Designing a nanobody against putative flagella-related protein E

A methionine on a target helix offers its flexible, oily side chain to a cluster of nanobody residues. It belongs to putative flagella-related protein E from Methanocaldococcus jannaschii. Every structure and binding outcome here is computed, and none has been checked by experiment.

Target sequence: MGEVFKMDGLASTILEVHKPAKLEDIPDEDPIAIILALKWLEYLCERAGVENVSDILDFYYMLGWLGDKALAKLLKFLKGIKVDEENVVEGSGKLNITDHIISLLFIERLNGKKISAELLDKIEWELRKIKKGAEQFYGI

Starting nanobody: EVQLVESGGGVVQPGGSLRLSCAASGFTYSVNAMYWYRQAAGIERELIAAITNGGNTLYVDSVKGRFTISRDNSENTMYLQMNSLRAEDTGLYYCARMIFIDTGDTAEISRIWGQGTLVTVSS

The predicted pose of the binder on its target:
């Protein structure tokens, strides 16, 4: 079942370095995990628009990043967010490579991986290099 | 209620082509990705292609470049164009859809399957 899937070239490079474990569940009894999941959904809603987030989560599920229980809980949390539509954002954007990398970071954190300040700095530096490389390559 | 009906299977020679269809009825709110699975004799079902409601697609390496998944949202129908068919492509082809079930107390993902359509690639 774990067949090879392709991402954008830069995101694919990072995925080869940071192979994520599948997120199987978000335990009801773990309030930190719930908070992380809600912050991740808030990020996705702001970047892609609320109406597109379920499609993005389904895409992550197709990639094998999410298990059945995790997907079900994220969709339930998202349903609650959609009921509280205070900010109507016209036109949803397509997620870029950085957005998917941030999703991987949330998934790693939710899987209980300890991310030290040193590791976070390294991840941030890698993200900056990706952004800078793309800008220099396209002559911005 | 969601129902899935596959069609388009049959017997074809190696190198040939077939186009499978999967008509879905019963619209659901948020989890609307559709999947093609294949089951060869003596093997568990395997995912071969998937498409989200927004048109994002995924393929396994064994079919990439030969198979094309697409959907017509206005007809709630998914297609699988299979080209350059090989003997190892023989099997039952299932379309599937995940359903999100929220009872208020719990939330679950369940799968709804079609009946399957047989593809035979004979030499």
């Amino acid at each position: 079942m774990g067949e090879v899937f392709k991402m954008d070239g830069l995101a694919s490079t990072i995925l080869e370095v940071h192979k994520p474990a599948k997120l199987e569940d978000i335990p009801d009894e773990d309030p930190i995990a719930i908070i992380l999941a809600l912050k991740w959904l808030e990020y996705l809603c702001e970047r892609a628009g609320v109406e597109n987030v379920s499609d993005i989560l389904d895409f992550y599920y197709m990639l094998g990043w999410l298990g059945d229980k995790a997907l079900a809980k994220l969709l339930k949390f998202l349903k609650g967010i959609k009921v509280d539509e205070e900010n109507v954002v016209e036109g949803s954007g397509k997620l870029n490579i950085t957005d998917h990398i941030i999703s991987l970071l949330f998934i790693e954190r939710l899987n209980g991986k300890k991310i030290s300040a040193e590791l976070l700095d390294k991840i941030e530096w890698e993200l900056r290099k990706i952004k800078k490389g793309a800008e220099q390559f396209y002559g911005i | 209620e969601v129902q899935l009906v596959e069609s388009g299977g049959g017997v074809v020679q190696p190198g040939g082509s077939l186009r499978l269809s999967c008509a879905a009825s019963g619209f659901t709110y948020s989890v609307n990705a559709m999947y093609w699975y294949r089951q060869a004799a003596g093997i568990e079902r395997e995912l071969i292609a998937a498409i989200t409601n927004g048109g994002n697609t995924l393929y396994v390496d064994s079919v990439k470049g030969r198979f094309t998944i697409s959907r017509d949202n206005s007809e709630n129908t998914m297609y699988l164009q299979m080209n350059s068919l090989r003997a190892e492509d023989t099997g039952l082809y299932y379309c599937a859809r995940m359903i999100f079930i929220d009872t208020g107390d719990t939330a679950e993902i369940s799968r709804i399957w079609g009946q399957g359509t047989l593809v035979t690639v004979s030499s």

Numbering is sequential along each chain and follows no antibody scheme. That methionine is target M62, met by binder Y35, A50, T52 and L58. The binder's CDR2 loop hydrogen-bonds to target D55, while CDR3 lies along the target helix running from D68 to K79. Each mutant is built on the baseline, the best design so far, and compared with it.

What does N56->Y/M98->K do? Binder N56 in CDR2 hydrogen-bonds to target D55 and touches F59; binder M98 in CDR3 rests against target Y61 and L71.

Result: The modelled interaction is essentially unchanged, and the baseline stays. The tyrosine covers target D55, I56 and F59, and the lysine adds a salt bridge to target D58. These gains may just offset the lost hydrogen bond.

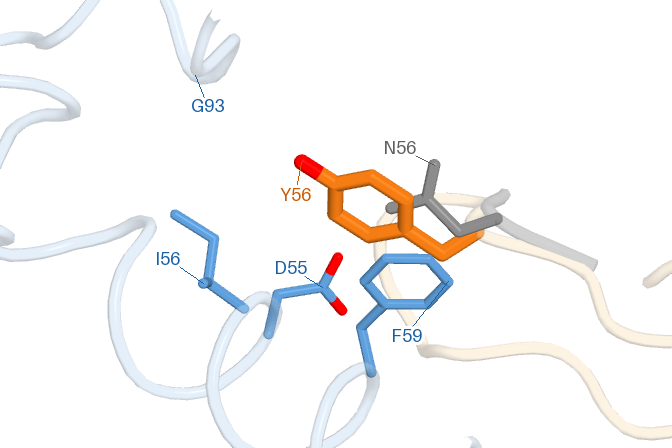
Binder N56->Y, with the old side chain gray, the new one orange, and target D55, I56 and F59 blue. Dashes in these pictures mark polar contacts in a single prediction; the discussion ignores those that don't recur across predictions.

How does I51->W/T52->V/F100->L fare? Binder I51 grazes target M62, and binder T52 hydrogen-bonds to target D55 beside F59 and M62. In CDR3, F100 lies against target A72, L75 and K76.

Result: This mutant is expected to be a far weaker binder, and cannot be placed reliably. Valine lacks threonine's hydroxyl, leucine is smaller than phenylalanine and tryptophan demands room, so any of them could be responsible.

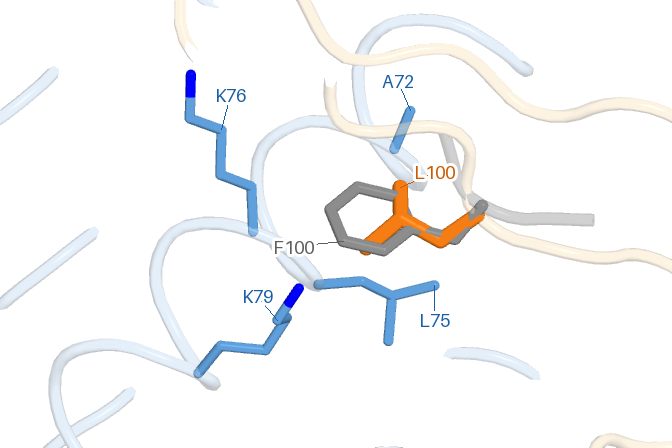
Binder F100->L beside target A72, L75, K76 and K79.

What follows from V31->M/A50->Y/L58->W? In CDR1, V31 brushes target D58. In CDR2, A50 touches target M62, and L58 meets target F59, M62 and L63.

Result: The modelled interaction gets slightly weaker. The binder shifts, both new rings reach only target M62, and the new methionine finds no lasting partner. The rings may crowd this patch.

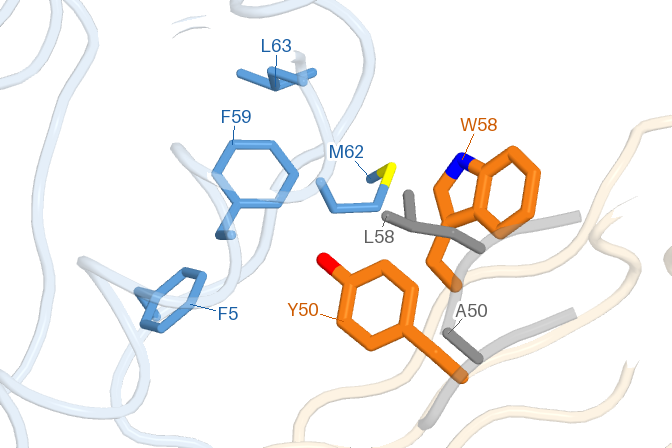
Binder L58->W/A50->Y near target F59, M62 and L63.

And A33->R/G104->N/R111->M? In CDR1, A33 lightly touches target D58 and M62. In CDR3, the G104 backbone hydrogen-bonds to target K76, and R111 to target Y61.

Result: Predicted binding gets much weaker, with no dependable arrangement to inspect. Enlarging alanine and glycine so near the target may obstruct the fit.

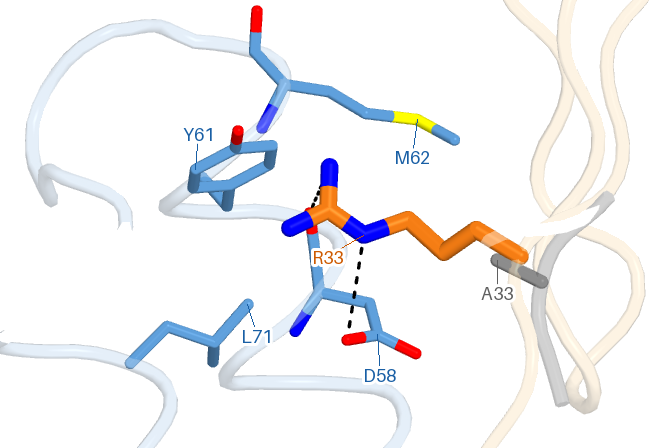
Binder A33->R with target D58, Y61, M62 and L71.

What would you expect from Y29->D/V31->K in CDR1? Binder Y29 has no consistent partner, and V31 only skims target D58.

Result: The modelled interaction holds level, and the starting design remains the baseline. The aspartate stays unengaged and the lysine merely skims target D58, so both probably sit too far out to matter.

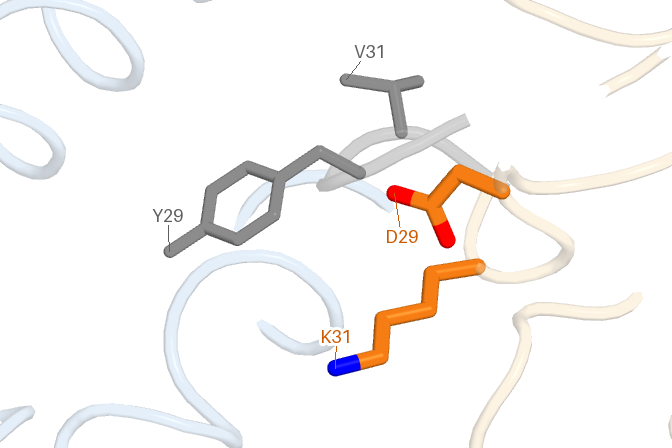
Binder V31->K/Y29->D, with the old binder laid onto the new pose and no target residue near enough to draw.

What about N56->Y/M98->K/E108->R? Binder N56 contacts target D55 and F59, binder M98 meets target Y61 and L71, and E108 in CDR3 grazes target A72.

Result: The modelled interaction gets slightly stronger, and all three substitutions enter the baseline. Binder Y56 covers target M7, D55, I56 and F59, while binder K98 pairs with target D58. Only E108->R separates this from the first mutant, so it appears to tip the balance. The arginine still only grazes target A72, leaving the gain unexplained by its contacts.

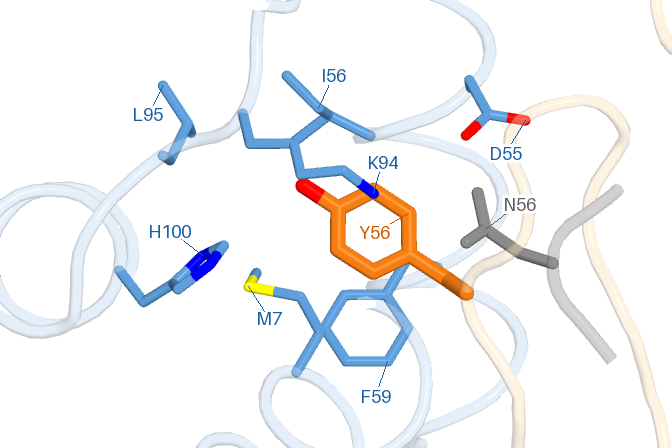
Binder N56->Y among target M7, D55, I56 and F59.

Where does Y35->F/R111->E lead? Binder Y35 in CDR1 leans on target M62. Binder R111 hydrogen-bonds to target Y61 and now forms a salt bridge with target D68.

Result: Predicted binding is about the same, so neither substitution is kept. Phenylalanine still meets target M62, suggesting the hydroxyl is dispensable. The glutamate disengages and binder K98 loses its salt bridge, but a new hydrogen bond from binder N32 to target D58 may compensate.

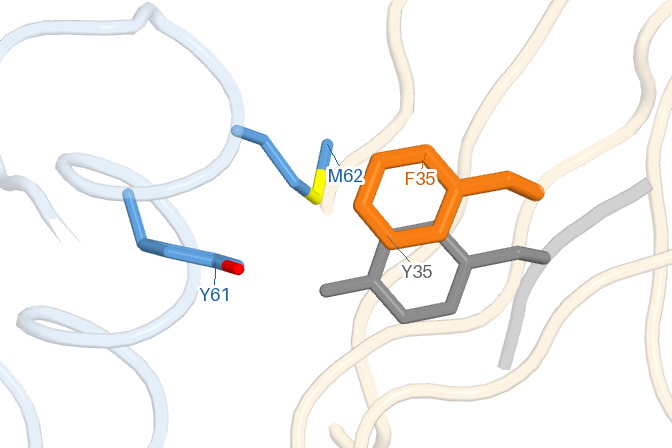
Binder Y35->F beside target Y61 and M62.

How does CDR2 respond to T52->N/L58->Q? Binder T52 hydrogen-bonds to target D55 amid D58, F59 and M62; binder L58 touches target M62 and L63.

Result: Little changes in modelled strength, and the baseline stands. The asparagine keeps only target M62, whose backbone gains a hydrogen bond with the glutamine. That bond and new contacts from binder Y29 to target L75 and K82 may balance the losses.

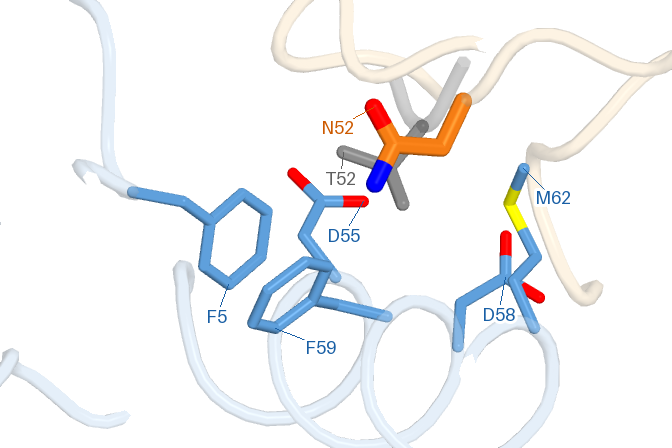
Binder T52->N with target D55, D58, F59 and M62.

What comes of T57->Y/F100->Q? In CDR2, T57 hydrogen-bonds to target D8, while binder F100 spans target A72, L75, K76 and K79.

Result: The mutant is expected to bind comparably and is not carried forward. The tyrosine rests against target D8. The glutamine touches target L75 and hydrogen-bonds to the backbone of target A72, perhaps making up for the missing ring.

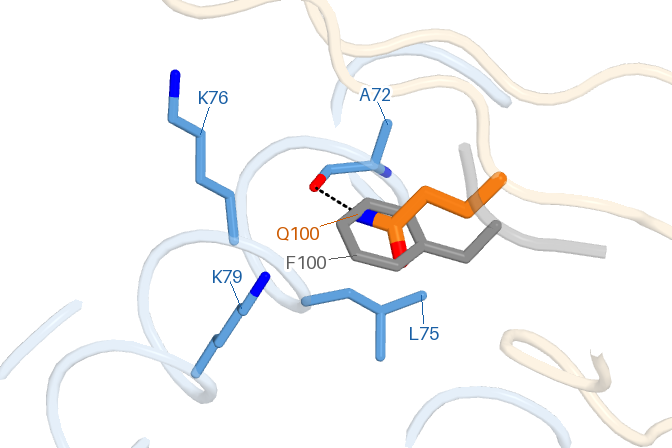
Binder F100->Q facing target A72, L75, K76 and K79.

What happens with V31->K/R111->F? Binder V31 brushes target D58, and binder R111 makes its polar links to target Y61 and D68.

Result: The modelled interaction gets stronger, and this becomes the baseline. The phenylalanine lies against target Y61, while the lysine has no stable contact. Aromatic packing is the likelier cause, since it buries surface without stripping water from a charge, but neither substitution is tested alone.

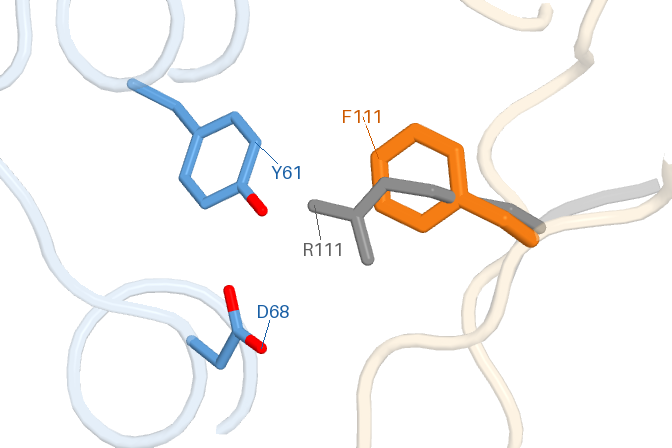
Binder R111->F near target Y61 and D68.

How about Y56->D/F100->Y/I109->V? Binder Y56 covers target D55, I56 and F59. In CDR3, F100 spans target A72, L75, K76 and K79, and I109 meets target D68, L71 and A72.

Result: A far weaker binder is expected, with no trustworthy placement. The aspartate may repel target D55, though the added hydroxyl or shorter valine could also disturb CDR3.

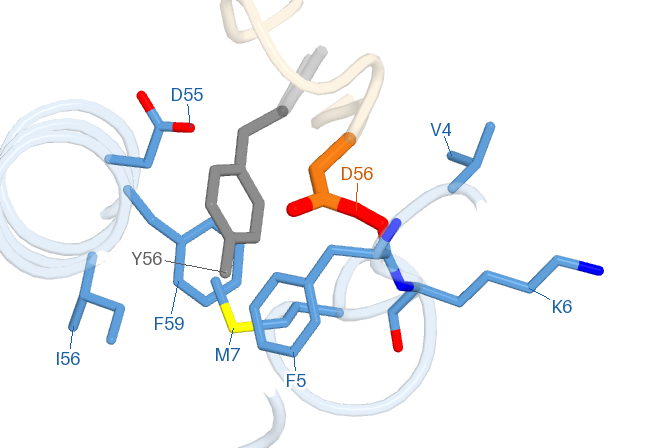
Binder Y56->D with target M7, D55, I56 and F59.

What is your guess for Y35->V/F100->K/A107->N? Binder Y35 touches target M62, binder F100 lies along the target helix from A72 to K79, and A107 in CDR3 meets target K76.

Result: The modelled interaction gets far weaker, and the binder's position becomes uncertain. Plausibly, lysine is unwelcome beside target K76 and K79, and valine falls short of target M62.

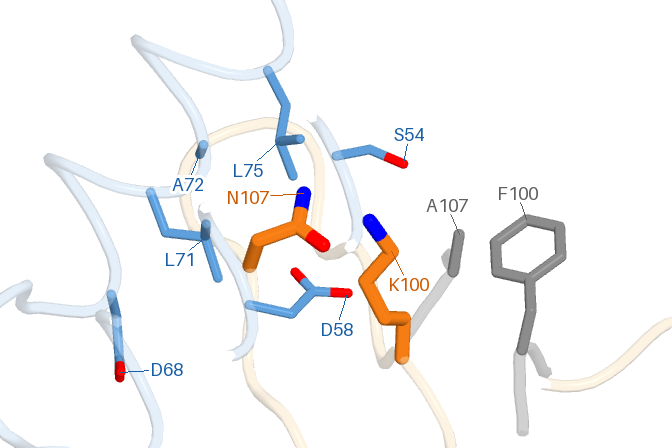
Binder F100->K/A107->N, with the old binder laid onto the new pose, near target D68, L71, A72 and L75.

And Y56->E/F100->Y? The first binder ring covers target D55, I56 and F59; the second covers target A72, L75, K76 and K79.

Result: Predicted binding gets much weaker. The glutamate sits close to the similarly negative target D55, while the new tyrosine keeps its predecessor's partners except target K79. Repulsion would fit both mutants with an acid at binder position 56, but both also carry F100->Y, so the blame cannot be separated.

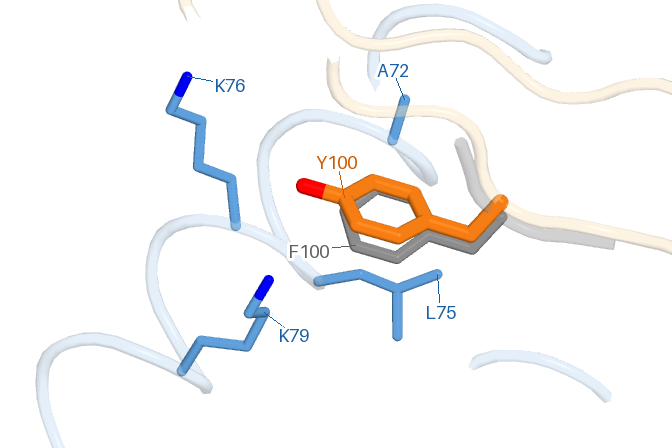
Binder F100->Y alongside target A72, L75, K76 and K79.

What does A33->Y/Y56->K/A107->E bring? Binder A33 touches target D58, binder Y56 covers target D55, I56 and F59, and binder A107 meets target K76.

Result: This is expected to be a weaker binder. The new tyrosine hydrogen-bonds to the target backbone at D55 and F59, and the glutamate reaches target A72, K73 and K76. However, the lysine scarcely reaches target F59 and binder T52 loses its bond to target D55, losses that probably outweigh the gains.

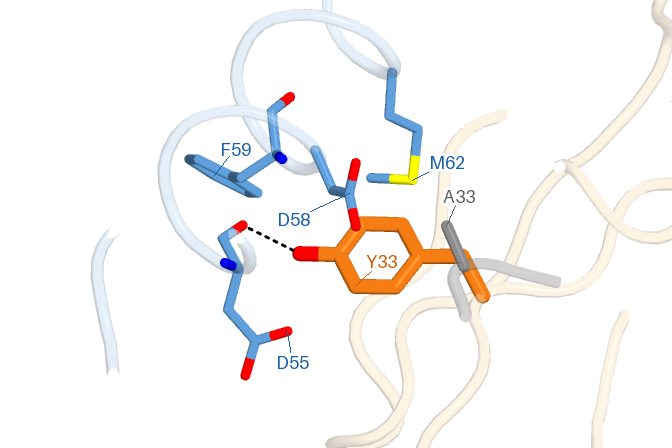
Binder A33->Y amid target D55, D58, F59 and M62.

How does CDR3 take K98->Y/F100->V? Binder K98 forms a salt bridge with target D58 and touches Y61 and L71; binder F100 spans target A72, L75, K76 and K79.

Result: The modelled interaction gets weaker. The tyrosine offers target D58 a hydrogen bond in place of the salt bridge, valine only brushes target L75, and binder D102 loses its pairing with target K79. Thinner packing and fewer charge pairs may both contribute.

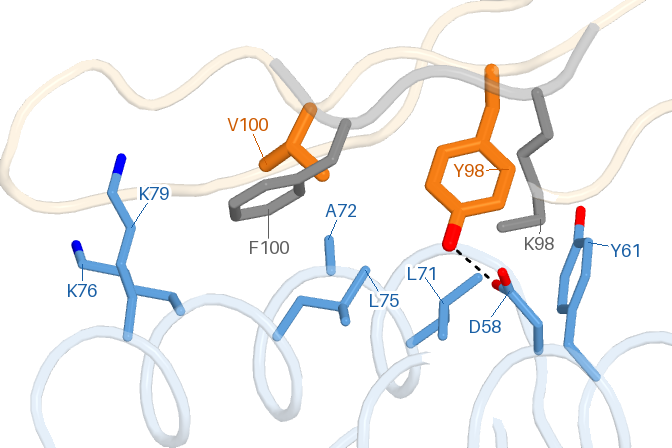
Binder K98->Y/F100->V with target D58, Y61, L71, L75 and K79.

What should Y56->N/R108->P do? Binder Y56 rests on target D55, I56 and F59, while binder R108 just skims target A72.

Result: Expected binding gets far weaker, and no convincing complex emerges. The starting design accommodates asparagine at 56, so suspicion falls on proline, which restricts the backbone and may distort CDR3.

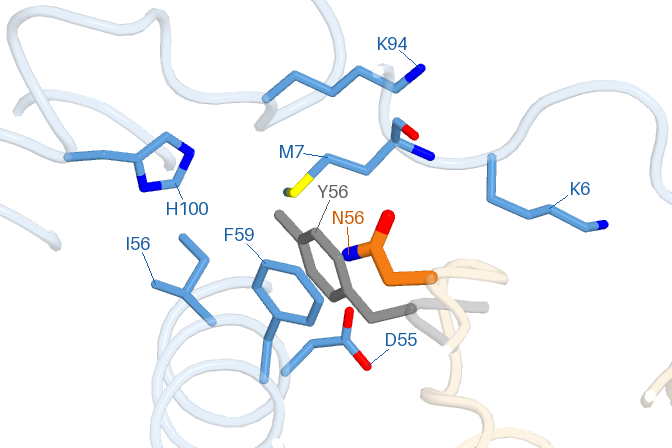
Binder Y56->N near target M7, D55, I56 and F59.

What of Y56->N/K98->Q/R108->P? Alongside the same two substitutions, this replaces binder K98, the partner of target D58, Y61 and L71.

Result: Again the modelled interaction is far weaker than the baseline's, with no reliable placement. Glutamine cannot form the salt bridge, but the other two substitutions already produce a large loss without it.

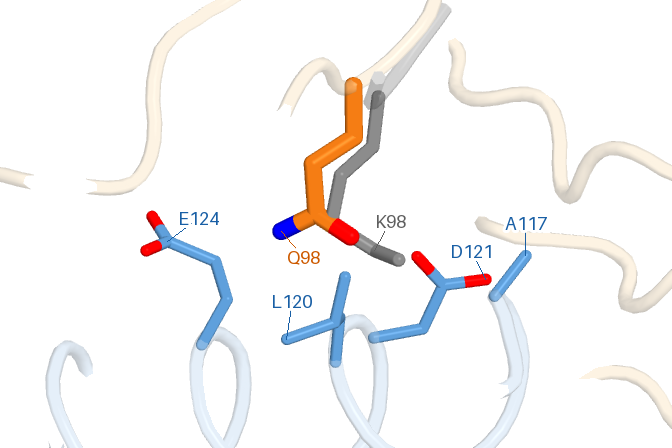
Binder K98->Q, with the old binder laid onto the new pose, beside target A117, L120, D121 and E124.

Where does N32->D/N53->Y take us? In CDR1, N32 has no lasting target contact; in CDR2, N53 hydrogen-bonds through its backbone to target D55.

Result: A slightly stronger binder is expected, and both substitutions are kept. The aspartate remains unengaged and the tyrosine preserves the backbone bond, so the contacts do not explain the gain.

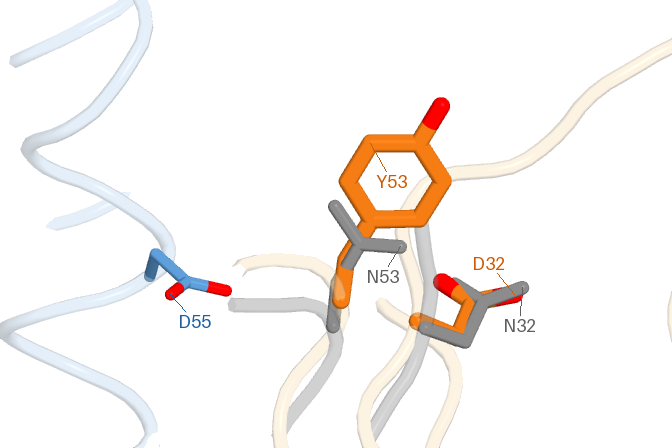
Binder N53->Y/N32->D with target D55.

That mutant is the best overall, with a confidently modelled interface and much stronger predicted binding than the start. It carries V31->K/N32->D/N53->Y/N56->Y/M98->K/E108->R/R111->F.

Final nanobody: EVQLVESGGGVVQPGGSLRLSCAASGFTYSKDAMYWYRQAAGIERELIAAITYGGYTLYVDSVKGRFTISRDNSENTMYLQMNSLRAEDTGLYYCARKIFIDTGDTARISFIWGQGTLVTVSS

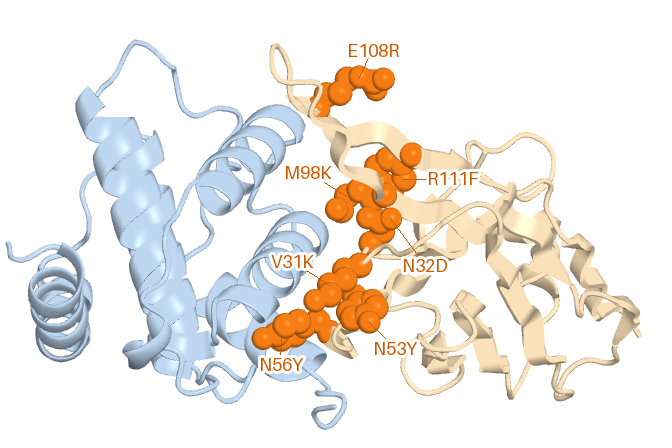
The final complex, with the target pale blue, the binder pale orange and side chains that differ from the start as orange spheres.

So what does this target want? Around target D55 and F59, the predictions favor hydrogen bonds from binder T52 and the backbone at 53 and 54, with tyrosine at 56 as a packing surface. Around target M62, they favor a ring at binder 35, small residues at 33 and 50, and moderate size at 58. In CDR3, the favored design pairs binder K98 with target D58 and binder D102 with target K76 and K79. It lays hydrophobic binder F100 and I109 along that helix, although glutamine at 100 is tolerated in one mutant. An aromatic residue at binder 111 probably suits target Y61.

The predictions disfavor mutants with a charge at binder 56, especially an acid, and those with lysine, tyrosine, leucine or valine at 100, bulk at 33, or proline at 108. Each warning comes from substitutions made together, so each remains an inference about the individual residue.